# Nanobody mutations against the methyl-viologen-reducing hydrogenase delta subunit

The target is the methyl-viologen-reducing hydrogenase delta subunit from Bacillota, or possibly one domain of it.

Target sequence: MNNQNSFEPKLVVFCCENSGLLAAEQAGKMQLCYPDRVDLIKLPCAGKIDVIYFLKALEKGADGAILLACHQENCRFLKGNSRAGQRVVQVKKMLKEIGIEEERVGIYYIAGNMGHEFVEIVRGMYDKLREMGPNPGKVIK

Starting nanobody sequence (both chains are numbered sequentially, without an antibody numbering scheme): QVQLQESGGGLVQPGGSLRLSCAASGSVSGILVEGWYRQPPGKQREWVATIEKDDKIYYADSVKGRFAISRDNAKNTVYLQMNDLKPEDTAVYYCNAWQIGVQSWGQGTQVTVSS

Predicted starting complex, target first:
Amino acid sequence: MNNQNSFEPKLVVFCCENSGLLAAEQAGKMQLCYPDRVDLIKLPCAGKIDVIYFLKALEKGADGAILLACHQENCRFLKGNSRAGQRVVQVKKMLKEIGIEEERVGIYYIAGNMGHEFVEIVRGMYDKLREMGPNPGKVIK
Amino acid sequence: QVQLQESGGGLVQPGGSLRLSCAASGSVSGILVEGWYRQPPGKQREWVATIEKDDKIYYADSVKGRFAISRDNAKNTVYLQMNDLKPEDTAVYYCNAWQIGVQSWGQGTQVTVSS
């Protein structure tokens, strides 16, 4: 362990209160399993996501960060979903400029009653991060 | 900018060993993270091992215990010692170096594990 560490990705998941967070709660009620190193962070809505939230998560050691937003059909703020998508695109461009894989961030759309989809998204992203390896940016601090 | 040159690939039987080398030249003082990736036939490139500037080391689960990454700072060279090779280790192996704002990749070296 002193000079050799297992790589278990750390994933931060920003959850819209009306969709992603409800789906996460549904997954918990259904006793569905997903990796231990997933941190869920509540947001009032997807439109409150900020580029800095993604960057701070990666700076603090996350290997990836995703946003689970309202499905377009169920979004209370028609432009909030679109704005969130645009901010994720902006984060991806910023990551590319500093030589970090764009795929470490993303946005997914989910309804609040979709516990299985929550787990599929989280497990899929976790597996993707295992293939990408450690976030190189975390060495900067 | 950094140039990376891999060497050491080849054909080996299952259970055999190979040592890959990755020599770095150019603006090497800015390198913070180095590592090895591989691309198996018909699959996407996947991470294998990482060595950080402070010598912290990580391995993919599929190679842990069999592969060892190391670095010779005097030669600006990173090595991947591959032991107990299996057919599923067959791939083009790429070395990688990360500096703030830049990822650099080598050209790749073929490793084939077959009887």

All structures and outcomes described here are computed predictions, not laboratory measurements.

## Glu52 to Asp and Gln103 to Phe

In the starting nanobody, the first parent, Glu52 in CDR2 rests against target Val139, while Gln103 in CDR3 contacts target Gly99 and hydrogen-bonds to its backbone. With Asp and Phe in their places, predicted affinity decreases, and the parent is kept. The candidate has no reliably modelled pose, so the loss cannot be traced to a particular contact.

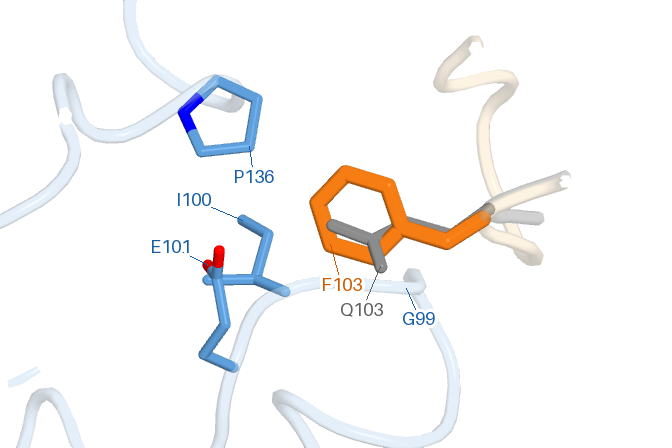
Gln103 to Phe near target Gly99, Glu101 and Pro136, with the old side chain gray, the new one orange and target residues blue. Here and below, any dashes link polar atoms that lie close in one sampled model; some don't hold up in repeat predictions, and the text doesn't count them.

## Tyr59 to Gln and Trp98 to His

Binder Tyr59 touches target Gln4. Trp98 in CDR3 lies against target Gly99, Ile100, Pro136, Gly137 and Ile140, and hydrogen-bonds to the target backbone at Ile98 and Gly99. Replacing them with Gln and His makes predicted binding much weaker. The new contacts are uncertain, but the smaller histidine ring probably cannot span the two target segments that tryptophan bridges.

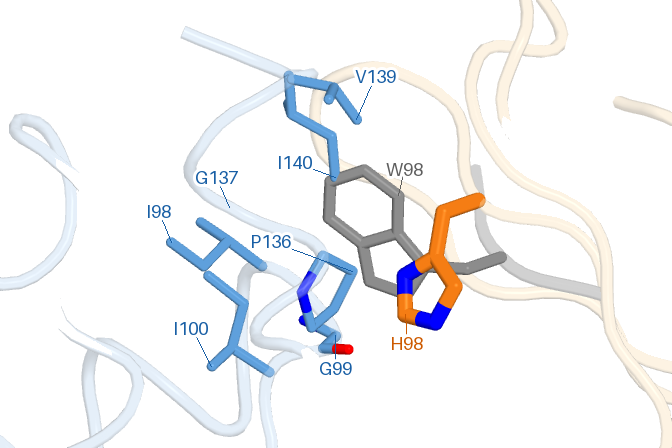
Trp98 to His among target Ile98, Gly99, Ile100, Pro136 and Gly137.

## Glu52 to Leu, Asp55 to Gly and Gln103 to Asn

This candidate alters the binder residues that meet target Val139 and Gly99, along with Asp55, which only grazes target Asn3. Predicted affinity decreases. No dependable pose emerges, and the effects of removing two charges, loosening the backbone and shortening an amide side chain cannot be separated.

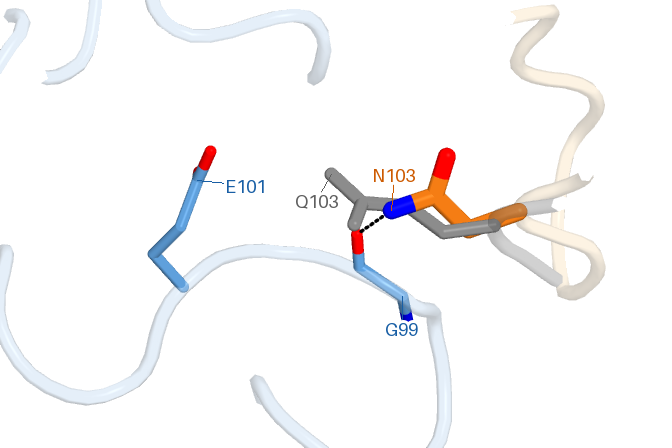
Gln103 to Asn beside target Gly99 and Glu101.

## Tyr59 to Met and Ile100 to Trp

Binder Tyr59, against target Gln4, becomes Met, and binder Ile100, against target Ile140, becomes Trp. Predicted affinity is essentially unchanged, and the parent stays. Met59 only brushes target Gln4 and Asn5, and Trp100 finds no lasting partner. Elsewhere, hydrogen bonds to target Glu131 and Ile98 disappear, while binder Ile57 gains contact with target Gln4. Neither original side chain appears essential.

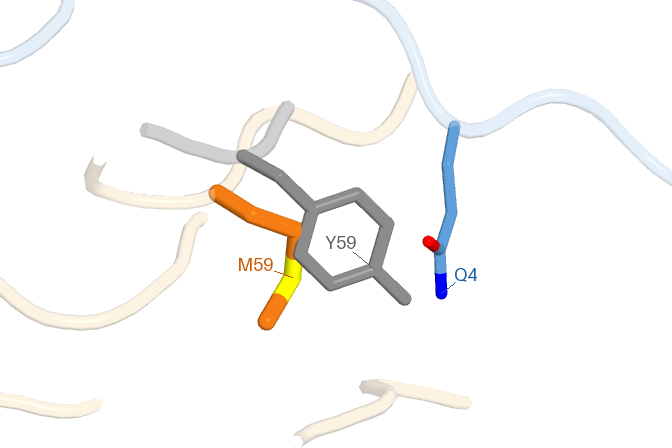
Tyr59 to Met next to target Gln4.

## Glu52 to Met, Ile57 to Leu and Trp98 to Leu

In the parent, Glu52 touches target Val139, Ile57 contacts target Asn3 and pairs with the backbone of target Asn5, and Trp98 bridges the target loops around Gly99 and Pro136. Predicted binding is far weaker after the three mutations, and the pose is unresolved. Leu98 is a plausible cause, since it has neither the broad face nor the hydrogen-bond donor of the indole ring.

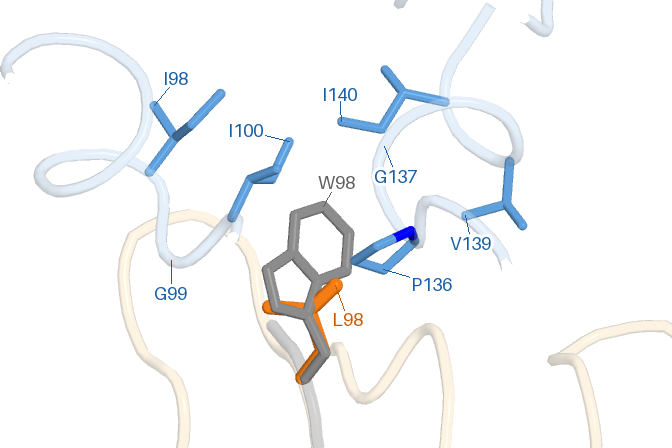
Trp98 to Leu, overlaid on the parent's pose, with target Ile98, Gly99, Ile100 and Pro136.

## Leu32 to Tyr and Gln103 to Tyr

Tyrosines replace Leu32 in CDR1, which touches target Val139, and binder Gln103, which meets target Gly99. The result is weaker predicted binding, with no trustworthy pose. A second loss with a ring at position 103 suggests that rigid bulk fits poorly there, although both candidates carry another mutation.

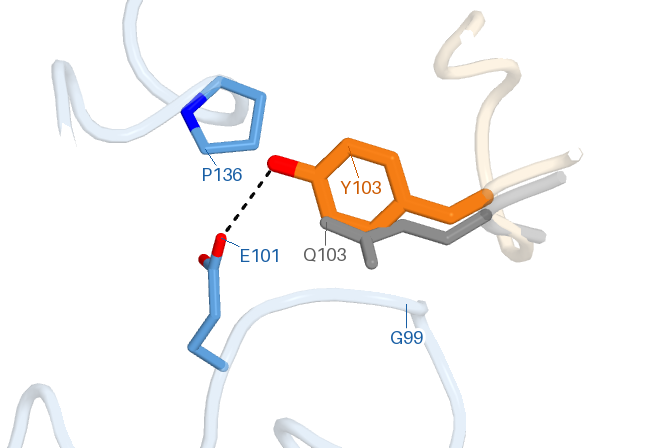
Gln103 to Tyr near target Gly99, Glu101 and Pro136.

## Glu52 to Asp and Lys56 to Glu

Binder Glu52, against target Val139, is shortened to Asp, and Lys56, in faint contact with target Asn5, reverses its charge. Predicted affinity holds about level, and neither mutation is carried forward. Asp52 still reaches target Val139 and Glu56 hydrogen-bonds to target Asn5, while binder Gln103 loses its packing against target Gly99. Tolerance of Asp52 here points to Phe103 as the likelier liability in the first candidate.

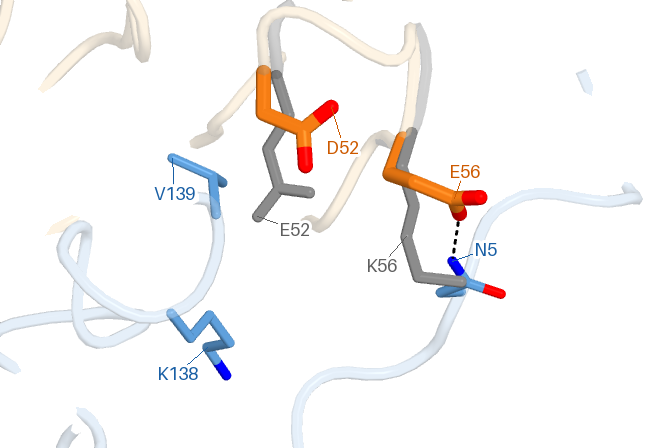
Glu52 to Asp and Lys56 to Glu with target Asn5, Lys138 and Val139.

## Val33 to Leu, Tyr58 to Glu and Gln103 to Arg

The parent's Val33 sits against target Pro136 and Val139, its Tyr58 against target Asn5, Phe7 and Pro134, and its Gln103 against target Gly99. When the first is enlarged and the other two become charged, predicted affinity decreases. The candidate cannot be placed with confidence, so crowding and poorly accommodated charge both remain possible explanations.

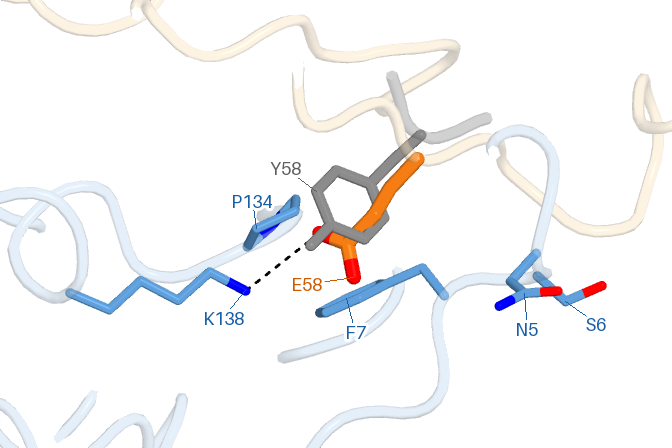
Tyr58 to Glu near target Asn5, Phe7 and Pro134.

## Tyr58 to Ala and Tyr59 to Glu

Two neighboring CDR2 rings are removed: Tyr58, which covers target Asn5, Phe7 and Pro134, and Tyr59, which touches target Gln4. Predicted binding is about as strong as before, so the parent remains. Ala58 scarcely reaches the old partners, but Glu59 contacts target Asn5 and takes over the backbone pairing from binder Ile57. This rearrangement may offset the lost packing, and Tyr58 appears dispensable in this combination.

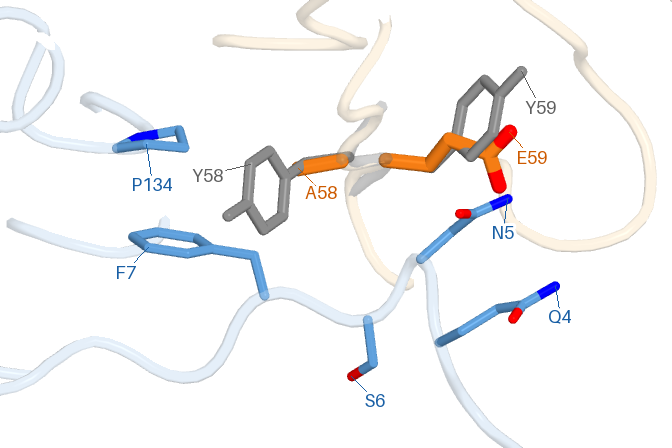
Tyr58 to Ala and Tyr59 to Glu beside target Gln4, Asn5, Phe7 and Pro134.

## Trp98 to Asn, Gln99 to Glu and Gly101 to Tyr

All three mutations fall in CDR3. Trp98 spans two target loops, whereas binder Gln99 skims target Ile98 and binder Gly101 skims target Glu97 and Ile98. Predicted affinity decreases sharply, leaving no credible pose. Every candidate lacking Trp98 so far suffers a large loss, which implicates the missing indole without isolating it.

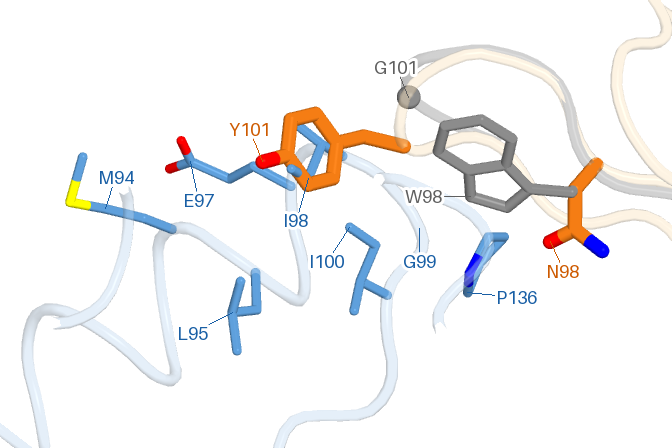
Trp98 to Asn and Gly101 to Tyr, overlaid on the parent's pose, with target Glu97, Ile98, Gly99 and Pro136.

## Glu52 to Met, Tyr58 to Ser and Gly101 to Phe

Binder Glu52 contacts target Val139, Tyr58 lies over target Asn5, Phe7 and Pro134, and Gly101 just reaches target Glu97 and Ile98. With Met, Ser and Phe substituted, predicted binding is much weaker. No reliable contacts are available to explain this. Since a small residue at position 58 can be tolerated, losing that ring may not be the whole cause.

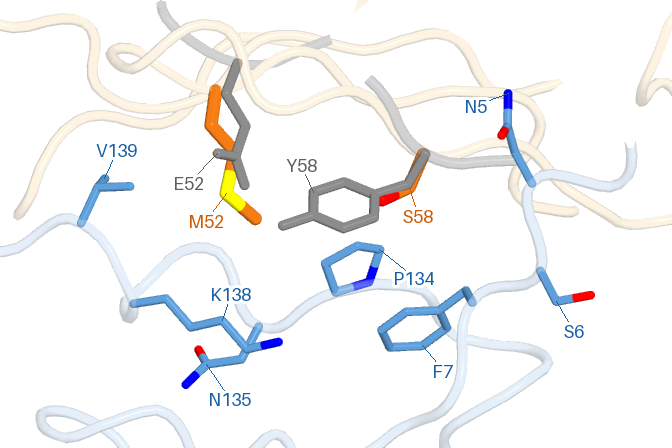
Tyr58 to Ser and Glu52 to Met near target Asn5, Phe7, Pro134 and Val139.

## Thr50 to Leu, Ile57 to His and Tyr58 to Ser

In the parent's CDR2, Thr50 and Tyr58 both touch target Pro134, and Ile57 runs alongside target Asn3 and Asn5. Mutating all three brings a large decrease in predicted affinity, and the starting design is still the parent. The pose is uncertain; a larger residue at position 50 might crowd the proline, but that is conjecture.

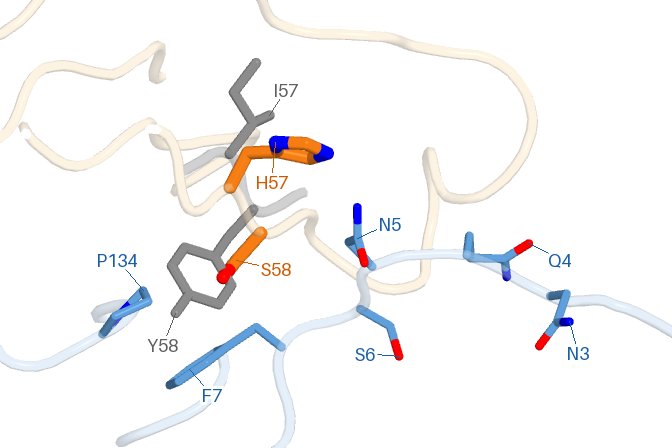
Tyr58 to Ser and Ile57 to His beside target Asn3, Asn5, Phe7 and Pro134.

## Glu52 to Tyr and Gln103 to Met

Tyr replaces binder Glu52, whose only partner is target Val139, and Met replaces Gln103, which hydrogen-bonds to target Gly99. Predicted affinity increases, and this candidate becomes the parent.

Tyr52 lies against target Pro134, Pro136 and Val139 and hydrogen-bonds to the backbone of target Asn135. Met103 makes only glancing contact with target Gly99, Glu101 and Pro136, and binder Ile57 loses its backbone bond to target Asn5. The contacts suggest Tyr52 as the main contributor, since an aromatic face suits proline rings and a hydroxyl can engage exposed backbone, but neither mutation is tested alone.

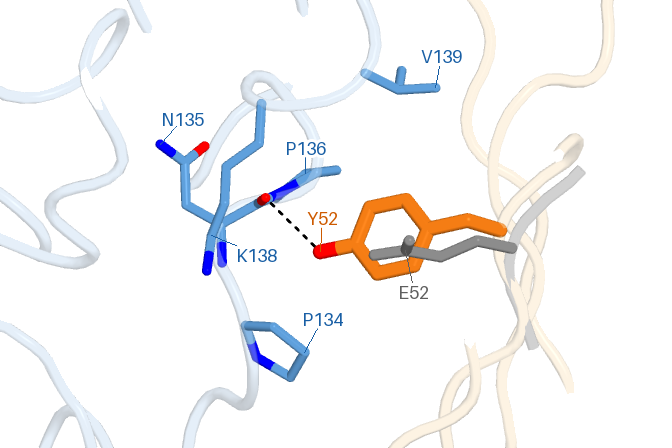
Glu52 to Tyr with target Pro134, Asn135, Pro136 and Val139.

## Val33 to Thr and Tyr52 to Ser

In the new parent, Val33 and Tyr52 both contact target Pro136 and Val139, and Tyr52 also engages target Pro134 and Asn135. Exchanging them for Thr and Ser leaves predicted binding far weaker, and the parent is retained. There is no well-defined pose. Threonine is close to valine in size, so the loss of the tyrosine's surface and reach is the more likely cause.

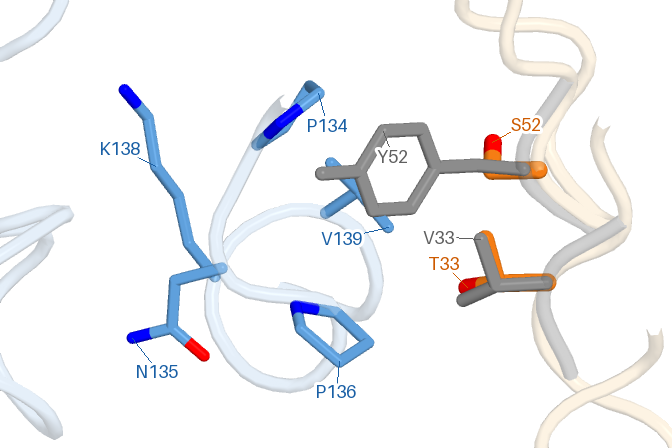
Tyr52 to Ser and Val33 to Thr near target Pro134, Asn135, Pro136 and Val139.

## Asp55 to Gly and Met103 to Asn

Binder Asp55 has no persistent target contact, and Met103 lightly touches target Gly99, Glu101 and Pro136. With Gly and Asn, predicted affinity decreases, so both mutations are dropped. Gly55 makes no stable contact either, while Asn103 meets target Gly99 and restores a hydrogen bond to its backbone. Binder Lys64 gains a hydrogen bond to target Gln4, and binder Tyr37 loses one to target Met132. These contacts do not readily explain the decrease.

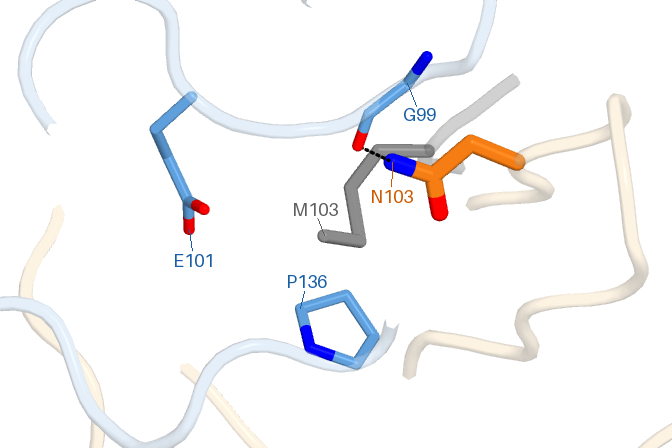
Met103 to Asn beside target Gly99, Glu101 and Pro136.

## Gly30 to Ser, Val33 to Thr and Lys56 to Glu

In CDR1, Gly30 has no regular target partner, and Val33 rests on target Pro136 and Val139. In CDR2, Lys56 grazes target Asn5. Predicted binding is much stronger with the three mutations, and all pass into the new parent.

Thr33 keeps the contact with target Pro136 and adds a hydrogen bond to its backbone. Ser30 remains unengaged, and Glu56 brushes target Lys138 and Ile140. Binder Met103 settles against target Gly99 and Pro136, while binder Leu32 leaves target Val139 and hydrogen bonds to target Glu131 and Met132 are lost. Threonine plausibly helps by adding a hydroxyl within a valine-like shape, and Glu56 may complement the charge of target Lys138, but their shares are unknown.

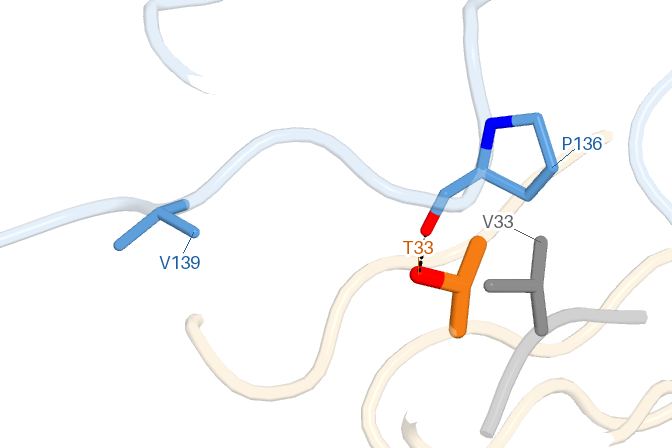
Val33 to Thr next to target Pro136 and Val139.

## Thr33 to Val and Tyr52 to Arg

Binder Thr33, hydrogen-bonded to target Pro136, reverts to Val. Arg replaces Tyr52, which now contacts target Pro134, Lys138 and Ile140 and bonds to target Asn135. Predicted affinity decreases greatly, and the parent stands.

Val33 touches target Pro136 without the hydrogen bond. Arg52 keeps the bond to target Asn135 but packs only against the like-charged target Lys138. Binder Thr50, Tyr58 and Met103 also lose packing, although some hydrogen bonds return elsewhere. Bonding at position 52 thus seems insufficient without the ring, the Thr33 hydroxyl or both.

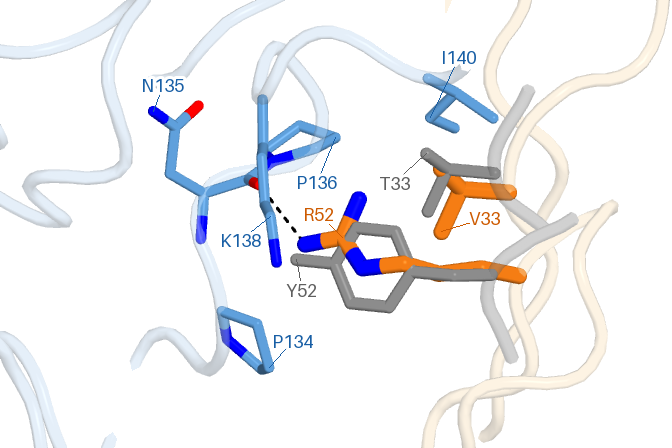
Tyr52 to Arg and Thr33 to Val with target Pro134, Asn135, Pro136 and Lys138.

## Thr50 to Tyr, Trp98 to Thr and Met103 to Tyr

The parent's Thr50 touches target Pro134, and its Met103 touches target Gly99 and Pro136. Trp98 covers target Ile100, Pro136 and Gly137 and bonds to the backbone of target Ile98. This candidate shows far weaker predicted binding and is not kept. Its pose is indeterminate, but the result matches the other Trp98 replacements, and the two added rings may compound the loss.

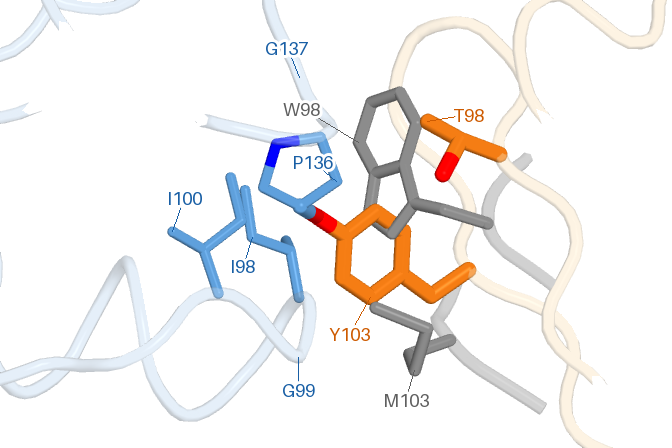
Met103 to Tyr and Trp98 to Thr among target Ile98, Gly99, Ile100 and Pro136.

## The final design and what the predictions favor

The best design combines Gly30 to Ser, Val33 to Thr, Glu52 to Tyr, Lys56 to Glu and Gln103 to Met. Its predicted binding is much stronger than that of the starting nanobody, and its interface is modelled with moderate confidence.

Final sequence: QVQLQESGGGLVQPGGSLRLSCAASGSVSSILTEGWYRQPPGKQREWVATIYKDDEIYYADSVKGRFAISRDNAKNTVYLQMNDLKPEDTAVYYCNAWQIGVMSWGQGTQVTVSS

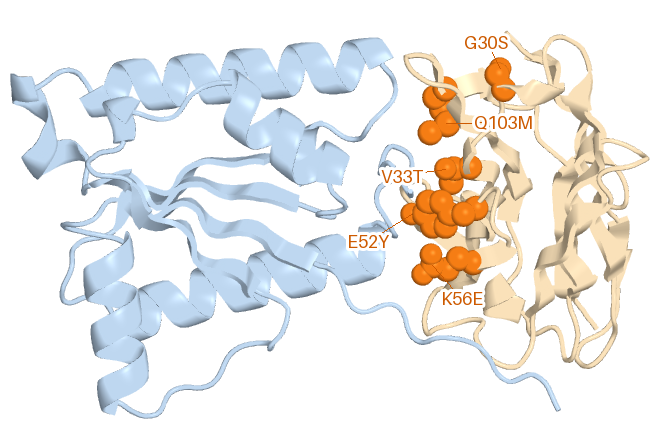
The final complex, with the target pale blue, the binder pale orange and side chains that differ from the start as orange spheres.

The predictions favor a binder that covers the target loop from Pro134 to Ile140 with side chains that combine packing with hydrogen bonds to the target backbone. Trp98 bridges this loop and the target segment around Ile98, Tyr52 lays a ring on target Pro134 while bonding to target Asn135, and Thr33 offers a small hydroxyl-bearing side chain to target Pro136. Flexible, nonpolar Met103 accompanies them. Because mutations always come in groups, these assignments are inferences.

Around this core, binder Trp47, Thr50 and Tyr58 cover the patch formed by target Phe7 and Pro134, and binder Asp61 forms a salt bridge with target Arg130. Binder positions 58, 59 and 100 accept change in some combinations.

The predictions disfavor replacing Trp98, exchanging Tyr52 for Ser or Arg and, more tentatively, enlarging Thr50 or placing an aromatic residue, Arg or Asn at position 103.